Designing a minibinder against Opisthorchis phosphoserine phosphatase

The target, Opisthorchis phosphoserine phosphatase (possibly one domain of it): MRGAYSILNFPSRRVHWVGKDVVQRLQNSGLHVCLVSGGFYPLVEPVAKLLNVPLENVYCNQLLFRDDGAYLGFDDTAPTCRSDGKATVVDSLIRRFQTGVIIVGDGMTDAKACPPATFFIGFGGNADRPPVRAATPYFCTTMQELLELFRSVGLVL

The starting binder, 71 residues long: MVVLIDFYPRKYYLEIKFNPENMNEEAIMFIKDFKAIYADDDDVNIEVDVYKDDDGNYVLRIYVKRKDDDD

Co-folded model of the target and the binder:
Amino acid sequence: MRGAYSILNFPSRRVHWVGKDVVQRLQNSGLHVCLVSGGFYPLVEPVAKLLNVPLENVYCNQLLFRDDGAYLGFDDTAPTCRSDGKATVVDSLIRRFQTGVIIVGDGMTDAKACPPATFFIGFGGNADRPPVRAATPYFCTTMQELLELFRSVGLVL
Amino acid sequence: MVVLIDFYPRKYYLEIKFNPENMNEEAIMFIKDFKAIYADDDDVNIEVDVYKDDDGNYVLRIYVKRKDDDD
């Protein structure tokens, strides 16, 4: 009756580029913080919990299983299963919160989500990629610089 | 205002345990679906490794690694 397997996530190295302190400052200032990822919930959910981001603010991929554990497939309706799906996530956030979106990331897929995002801030503290640097005037490599960039695009922190 | 943070691990692997009696078709379907999710992303490599654990379970280890993060 029950499939005898589970999904276990053992990253060879955990890499969390966004600091808990930065997220907490954004939230304390009354801002909504959301996560987007091309990864799956077992990888993303512990990070969301660590950052105190509620799961309704997390956009990532989901594997589907029956109650007996048999694999059913993946949720192919999630925008994050497409390479251009971050723009779709941004559109949905604009509609949900009726406000602009700042996307922060280290990749060209993040840059391509602006527009519809109002700003793309490139973070190069983990991976500093020349095309990302060239894609935005807002580029940083430290959390302190990230805070200053948030202020320069108009956030009150 | 909403701040949307892209969380993307530079590389990771997933492990899935299969009961030997029920596993072959489901494991093949899972690998196929997992590769399909990343099929349009030329920057991503998918590697699959298979072994048995100490309890006799079949374990699939699937690595996801971005090509531009290879050093």

The binder's first strand lies between two target strands, hydrogen-bonding to the backbone along His32 to Val36 on one side and Gly100 to Val104 on the other. Its second strand runs beside the target's N-terminal stretch, and its helix meets an aromatic patch formed by target Phe40, Tyr71 and Phe74. Its acidic tail lies near target Arg129.

All structures and binding effects here are computed predictions, with no experimental measurements behind them.

1. What happens on swapping binder tyrosine 13 to glutamate, leucine 14 to tyrosine and glutamate 15 to tryptophan? Result: Predicted binding is about the same, so the starting design remains the running best. Glu13 and Trp15 rest against target Phe10 and Leu8, where their predecessors only grazed the surface. Tyr14 keeps the contact with target Phe40, hydrogen-bonds to its backbone and reaches Ile7. These extra contacts bring no evident net benefit.

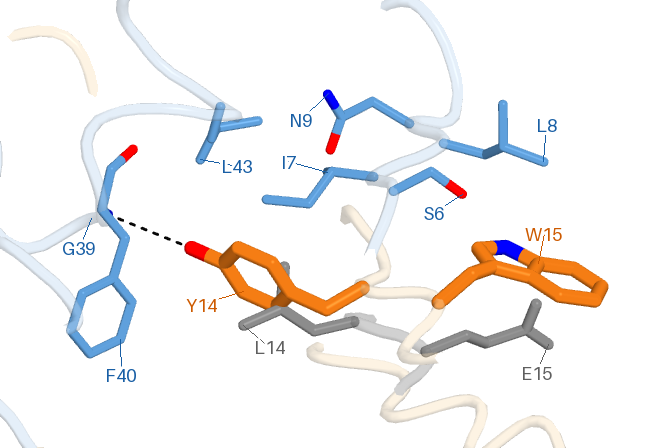
Leucine 14 to tyrosine and glutamate 15 to tryptophan near target Ile7, Leu8 and Phe40, with old side chains gray, new ones orange and target residues blue. Here and below, any dashes link polar atoms that lie close in one sampled model; the text follows the consensus of the predictions, so the two can differ.

2. How does the binder fare with phenylalanine 7 to tryptophan, tyrosine 12 to glutamate and glutamate 15 to leucine? Result: It is predicted to bind worse and is set aside. The variant cannot be placed reliably. Phe7 and Tyr12 had met target Val47 and Leu43, so extra bulk or a new charge may suit this nonpolar surface poorly.

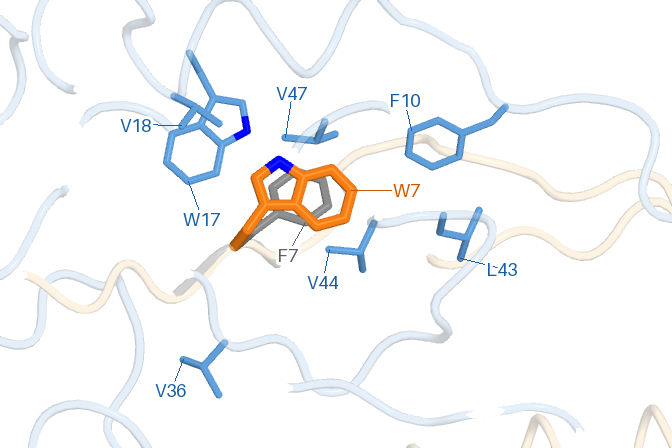
Phenylalanine 7 to tryptophan, with target Val36, Leu43 and Val47.

3. What about arginine 10 to leucine, asparagine 19 to leucine and phenylalanine 30 to isoleucine? Result: Computed binding goes up, making this the running best. Leu10 settles against target Asn126, which arginine only brushed, while position 19 still lacks a steady partner. Ile30 keeps target Tyr71 but gives up Leu63, which binder Phe34 now touches. The helix may fit more comfortably, though no swap can be credited alone.

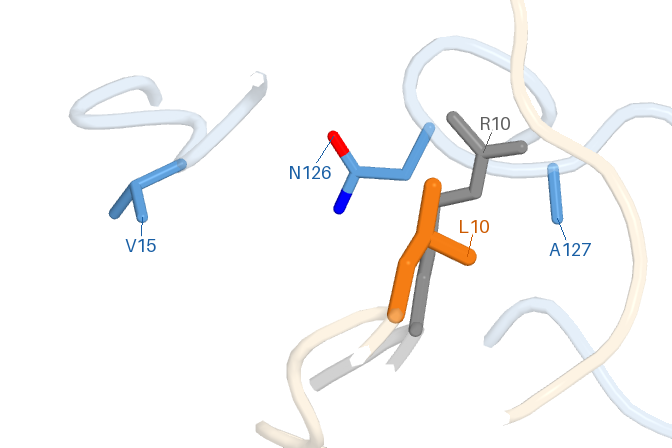
Arginine 10 to leucine, beside target Val15, Asn126 and Ala127.

4. What follows from leucine 4 to tyrosine, phenylalanine 18 to tyrosine and aspartate 33 to glutamate? Result: Predicted binding is far weaker, and the swaps are dropped. No dependable bound arrangement emerges. Leu4 had filled a pocket including target Val36, Leu93 and Ile103, and Asp33 had hydrogen-bonded to target Tyr71. Disturbing either seems a likelier cause than changing Phe18, which had little contact.

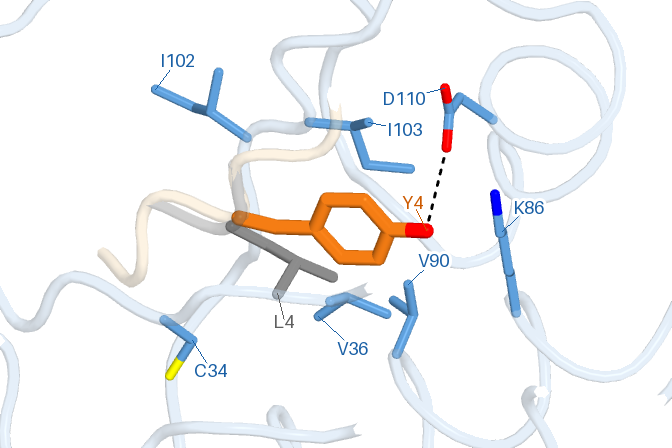
Leucine 4 to tyrosine, among target Cys34, Val36 and Ile103.

5. Does swapping lysine 11 to alanine matter? Result: It is predicted to be harmless, but offers no gain and is not kept. Lysine had leaned on target Ser12, whereas alanine just skims Pro11. Binder Asp68 also loses its salt bridge to target Arg129, suggesting that neither lost contact carries much weight.

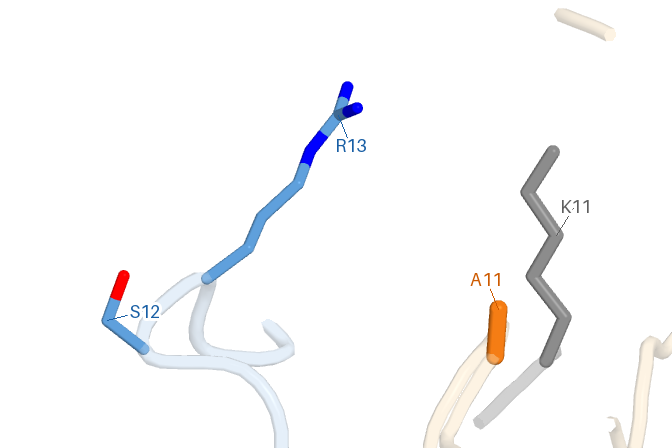
Lysine 11 to alanine, next to target Ser12 and Arg13.

6. What is the effect of lysine 17 to asparagine, methionine 29 to tyrosine and aspartate 33 to tyrosine? Result: This is expected to be a much weaker binder, and the running best stands. Its position on the target is uncertain. Lys17 had only glancing contacts, but Met29 and Asp33 both lay against target Tyr71. Two new rings may crowd that spot while removing the aspartate's hydrogen bond.

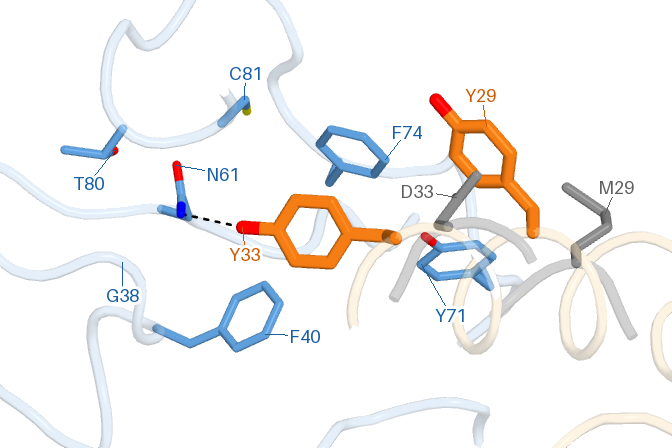
Aspartate 33 to tyrosine and methionine 29 to tyrosine, near target Phe40, Tyr71 and Phe74.

7. How do phenylalanine 7 to tyrosine, tyrosine 12 to phenylalanine and aspartate 70 to serine play out? Result: The design is predicted to bind better and becomes the running best. Tyr7 retains the backbone hydrogen bonds and adds target Val15 and Val44 to its contact with Val47. Phe12 extends from target Leu43 to Gly39 and Phe40, plausibly because a ring without a hydroxyl suits that nonpolar patch. Position 70 has no steady partner either way. Elsewhere, binder Asp40 gains hydrogen bonds to target Ser83, and binder Asp68 loses its salt bridge.

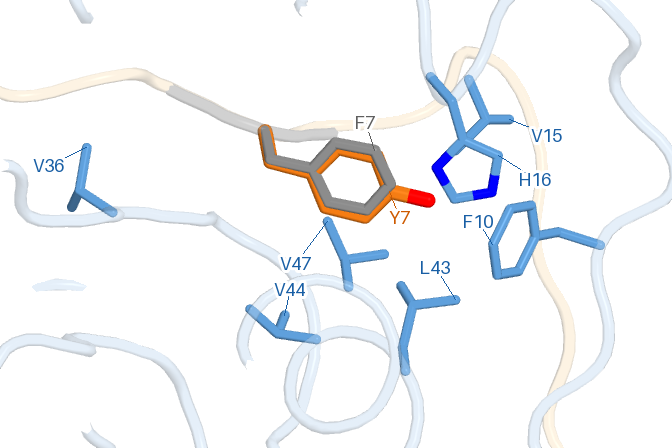
Phenylalanine 7 to tyrosine, with target Val15, Val44 and Val47.

8. What does aspartate 33 to valine do alone? Result: Computed binding goes down sharply, and aspartate stays. The variant has no trustworthy placement. Asp33 had touched target Tyr71 and Phe74 and hydrogen-bonded to the tyrosine. Valine's side chain cannot make that bond, and its branched shape is a poor fit for helices, so either effect could contribute.

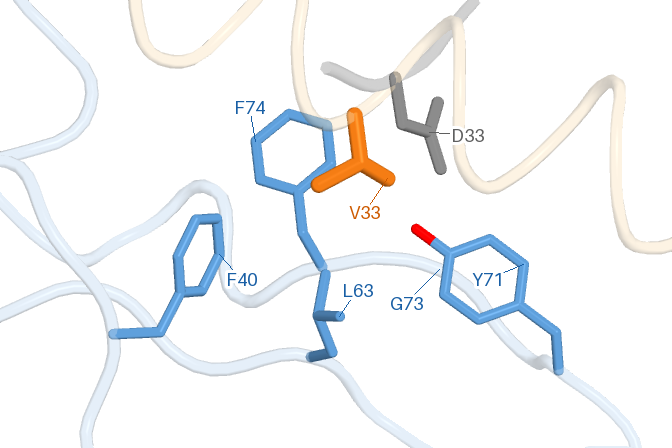
Aspartate 33 to valine, overlaid on the earlier design's pose near target Tyr71 and Phe74.

9. And phenylalanine 34 to methionine? Result: Predicted binding hardly changes, so the running best stays. Met34 holds the contact with target Phe40 but loses Leu63. A flexible nonpolar chain apparently substitutes adequately for the ring.

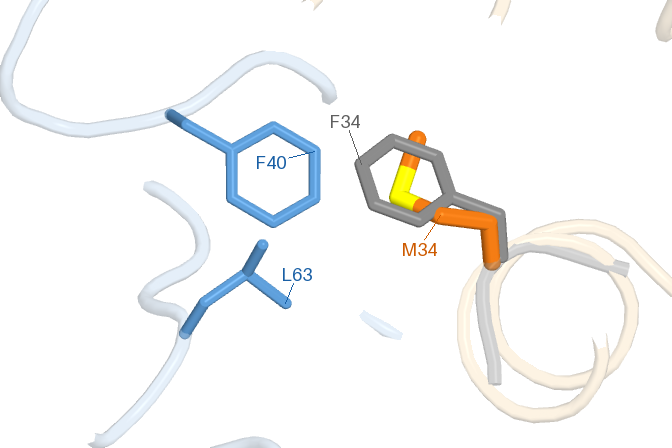
Phenylalanine 34 to methionine, beside target Phe40 and Leu63.

10. What comes of leucine 4 to phenylalanine, proline 9 to isoleucine and phenylalanine 34 to isoleucine? Result: The combination is predicted to be harmful and is dropped. Phe4 keeps its backbone pairing but trades target Cys34 and Leu35 for the helix residues Lys86, Val89 and Val90. Ile9 reaches target Val15, Ile34 keeps the old partners, and binder Asp40 loses hydrogen bonds to target Ser83. The ring at position 4 may be too bulky, although this trial does not isolate it.

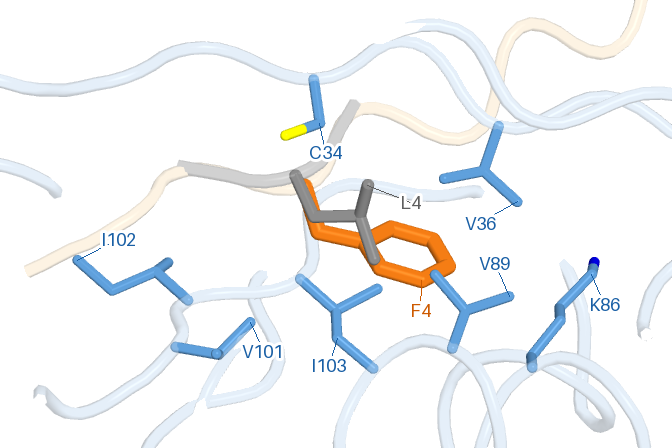
Leucine 4 to phenylalanine, among target Val36, Lys86, Val89 and Ile103.

11. How does leucine 19 to proline compare? Result: Computed binding holds level, and leucine remains. Proline sits against target Met1, which leucine only grazed, and binder Lys11 gains a backbone hydrogen bond with target Phe10. This loop seems to tolerate a rigid residue without profiting from it.

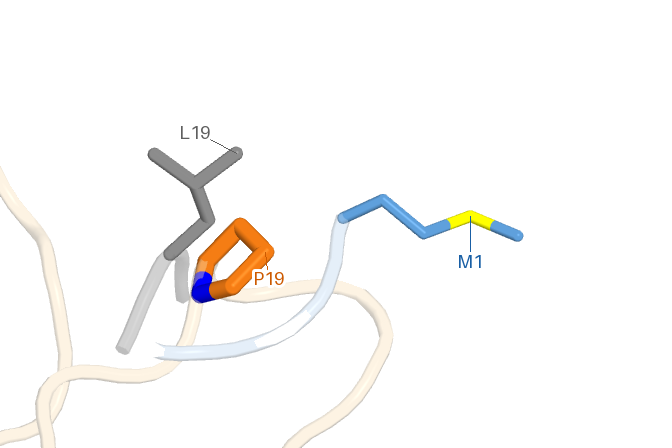
Leucine 19 to proline, next to target Met1.

12. What happens with tyrosine 13 to asparagine, aspartate 41 to asparagine and arginine 66 to glutamate? Result: The variant is predicted to bind far worse and is discarded. Tyr13 had lain against target Asn9 and hydrogen-bonded to it, whereas Asn13 makes only faint contact. Position 41 loses its light touch on the target. Glu66 turns a likely repulsion from target Arg129 into a salt bridge, but forfeits the bridge to Asp106. Binder Glu26 and Asp40 also lose hydrogen bonds, suggesting a wider loosening.

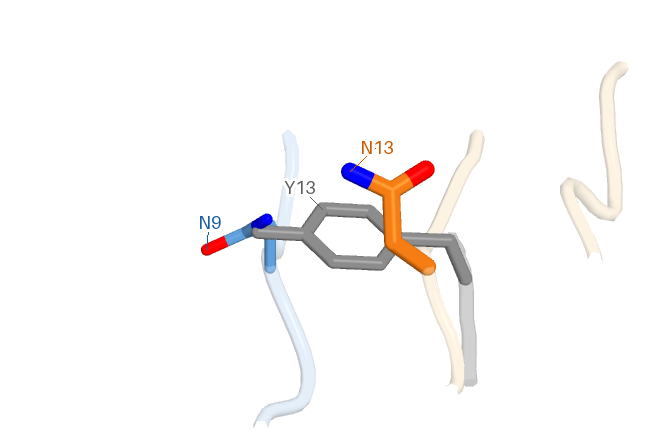
Tyrosine 13 to asparagine, beside target Asn9.

13. What about isoleucine 30 to methionine, phenylalanine 34 to isoleucine and aspartate 40 to glutamine? Result: Together they are predicted to be harmless, leaving the running best in place. Met30 adds target Phe65 to Tyr71, while Ile34 keeps target Phe40 and loses Leu63. Gln40 gives up the hydrogen bonds to target Ser83 but removes a negative charge near Asp84. Gains and losses may cancel.

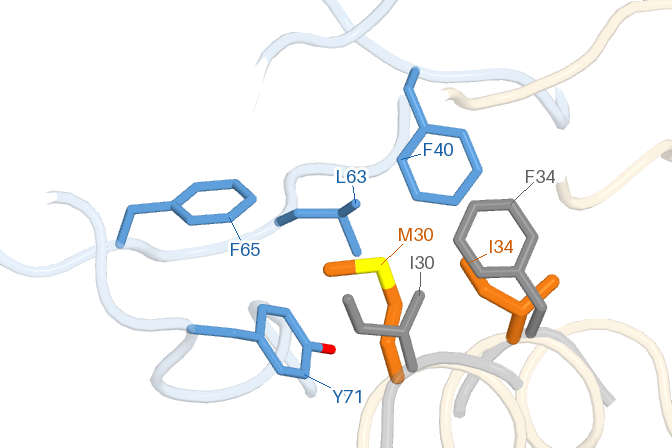
Phenylalanine 34 to isoleucine and isoleucine 30 to methionine, with target Phe40, Leu63, Phe65 and Tyr71.

14. Where do leucine 4 to tyrosine, tyrosine 7 to phenylalanine and tyrosine 8 to phenylalanine lead? Result: Predicted binding is weaker, and none is kept. Tyr4 loses target Cys34 and Leu35 and reaches Val89, Val90 and Val101. The following loop rearranges: Phe7 moves to a surface including target Trp17 and Val104, while Phe8 leaves target Gly38 for Leu35 and Val47. A ring at position 4 is again a suspect, though the shifted loop may also matter.

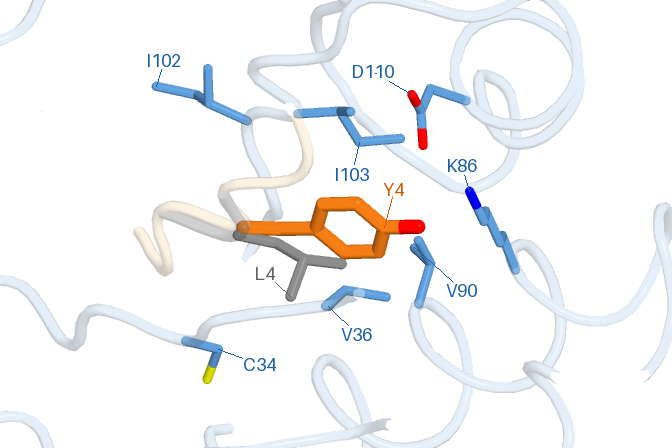
Leucine 4 to tyrosine, near target Val36, Val90 and Ile103.

15. How does the design respond to leucine 4 to lysine? Result: The swap is predicted to be very harmful, so leucine stays. No reliable complex is found. Leucine had been surrounded by target Cys34, Leu35, Val36, Leu93 and Ile103, and burying a charge among these nonpolar residues is probably costly.

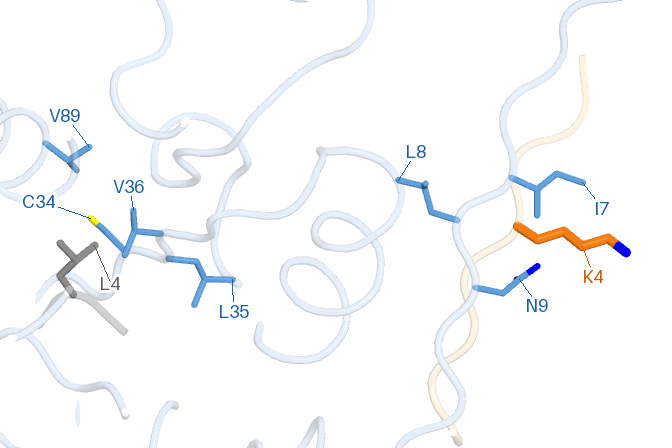
Leucine 4 to lysine, overlaid on the earlier design's pose with target Cys34, Leu35 and Val36.

16. What does aspartate 41 to phenylalanine bring? Result: Computed binding is essentially unchanged, and the swap is not adopted. Aspartate had only skimmed target Ser83 and Thr109, while the ring lies against both, plus Cys81 and Arg82. Covering this fairly polar surface with a nonpolar ring may earn little.

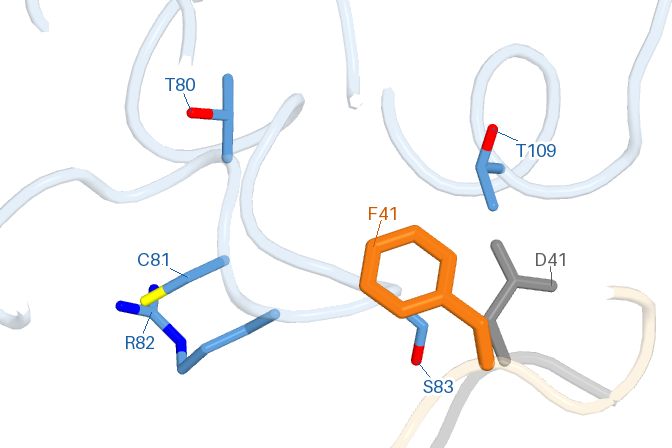
Aspartate 41 to phenylalanine, beside target Cys81, Arg82, Ser83 and Thr109.

17. What is the effect of aspartate 68 to proline? Result: This is expected to be a stronger binder and becomes the running best. Neither residue has a steady target partner, and the only new contact is between binder Pro9 and target Asn9. The contacts do not readily explain the gain. Proline might stiffen the tail or ease its crowding of negative charge.

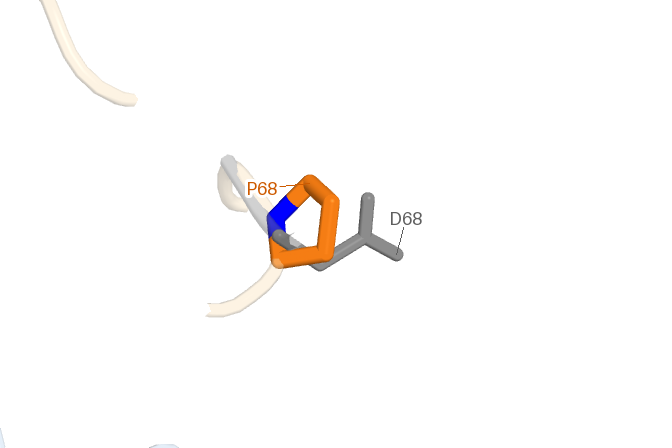
Aspartate 68 to proline, with no target residue near enough to draw.

18. Does methionine 29 to valine make a difference? Result: Predicted binding stays about the same, and methionine is retained. Both side chains rest on target Tyr71, so the longer reach of methionine appears unnecessary.

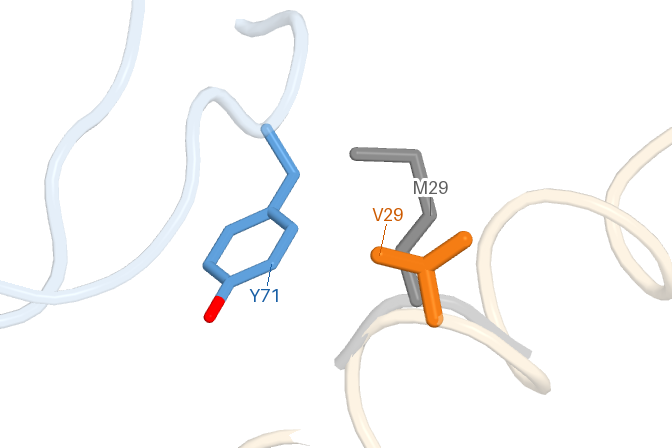
Methionine 29 to valine, next to target Tyr71.

19. How does tyrosine 8 to phenylalanine fare alone? Result: It is predicted to be harmless, and the running best is unchanged. Phe8 keeps target Gly38 and adds Gly39, so the hydroxyl seems dispensable. This swap alone is therefore unlikely to explain the decline in trial 14.

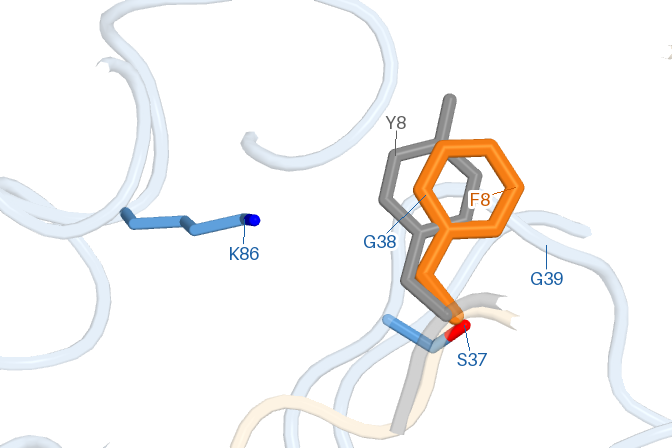
Tyrosine 8 to phenylalanine, near target Ser37, Gly38 and Gly39.

The overall best is the design from trial 17: MVVLIDYYPLKFYLEIKFLPENMNEEAIMIIKDFKAIYADDDDVNIEVDVYKDDDGNYVLRIYVKRKPDSD

It carries Leu10, Leu19 and Ile30 from trial 3, Tyr7, Phe12 and Ser70 from trial 7, and Pro68 from trial 17. It is predicted to bind far better than the start, and its interface is modelled with confidence.

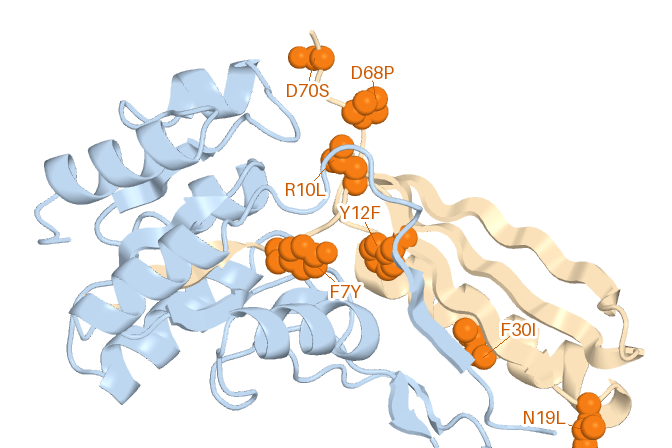
The whole final complex, with the target pale blue, the binder pale orange and side chains that differ from the start as orange spheres.

What does this target want from a binder? The predictions favor a first strand that pairs with target strands on both sides and presents nonpolar side chains at binder positions 2 to 5. Leucine is preferred at position 4: lysine alone sharply lowers predicted binding, and every combination with a ring there fares worse. On the binder's helix, they favor Asp33 with its hydrogen bond to target Tyr71. Every variant replacing it is predicted to bind far worse, though only valine is tested alone.

Around these anchors, the predictions favor binder Tyr7 and Phe12, introduced together, against the nonpolar surface spanning target Phe40, Leu43 and Val47. Binder positions 29, 30 and 34 each accept more than one nonpolar side chain, and position 8 takes tyrosine or phenylalanine. Proline is favored at binder position 68, for uncertain reasons.

Evidence from combined swaps also cautions against tryptophan at binder position 7, glutamate at 12, and disturbing Tyr13 or Arg66. Extra contacts at binder positions 19 and 41 leave computed binding level, so the predictions favor preserving the snug first strand and the helix's hydrogen bond over simply covering more surface.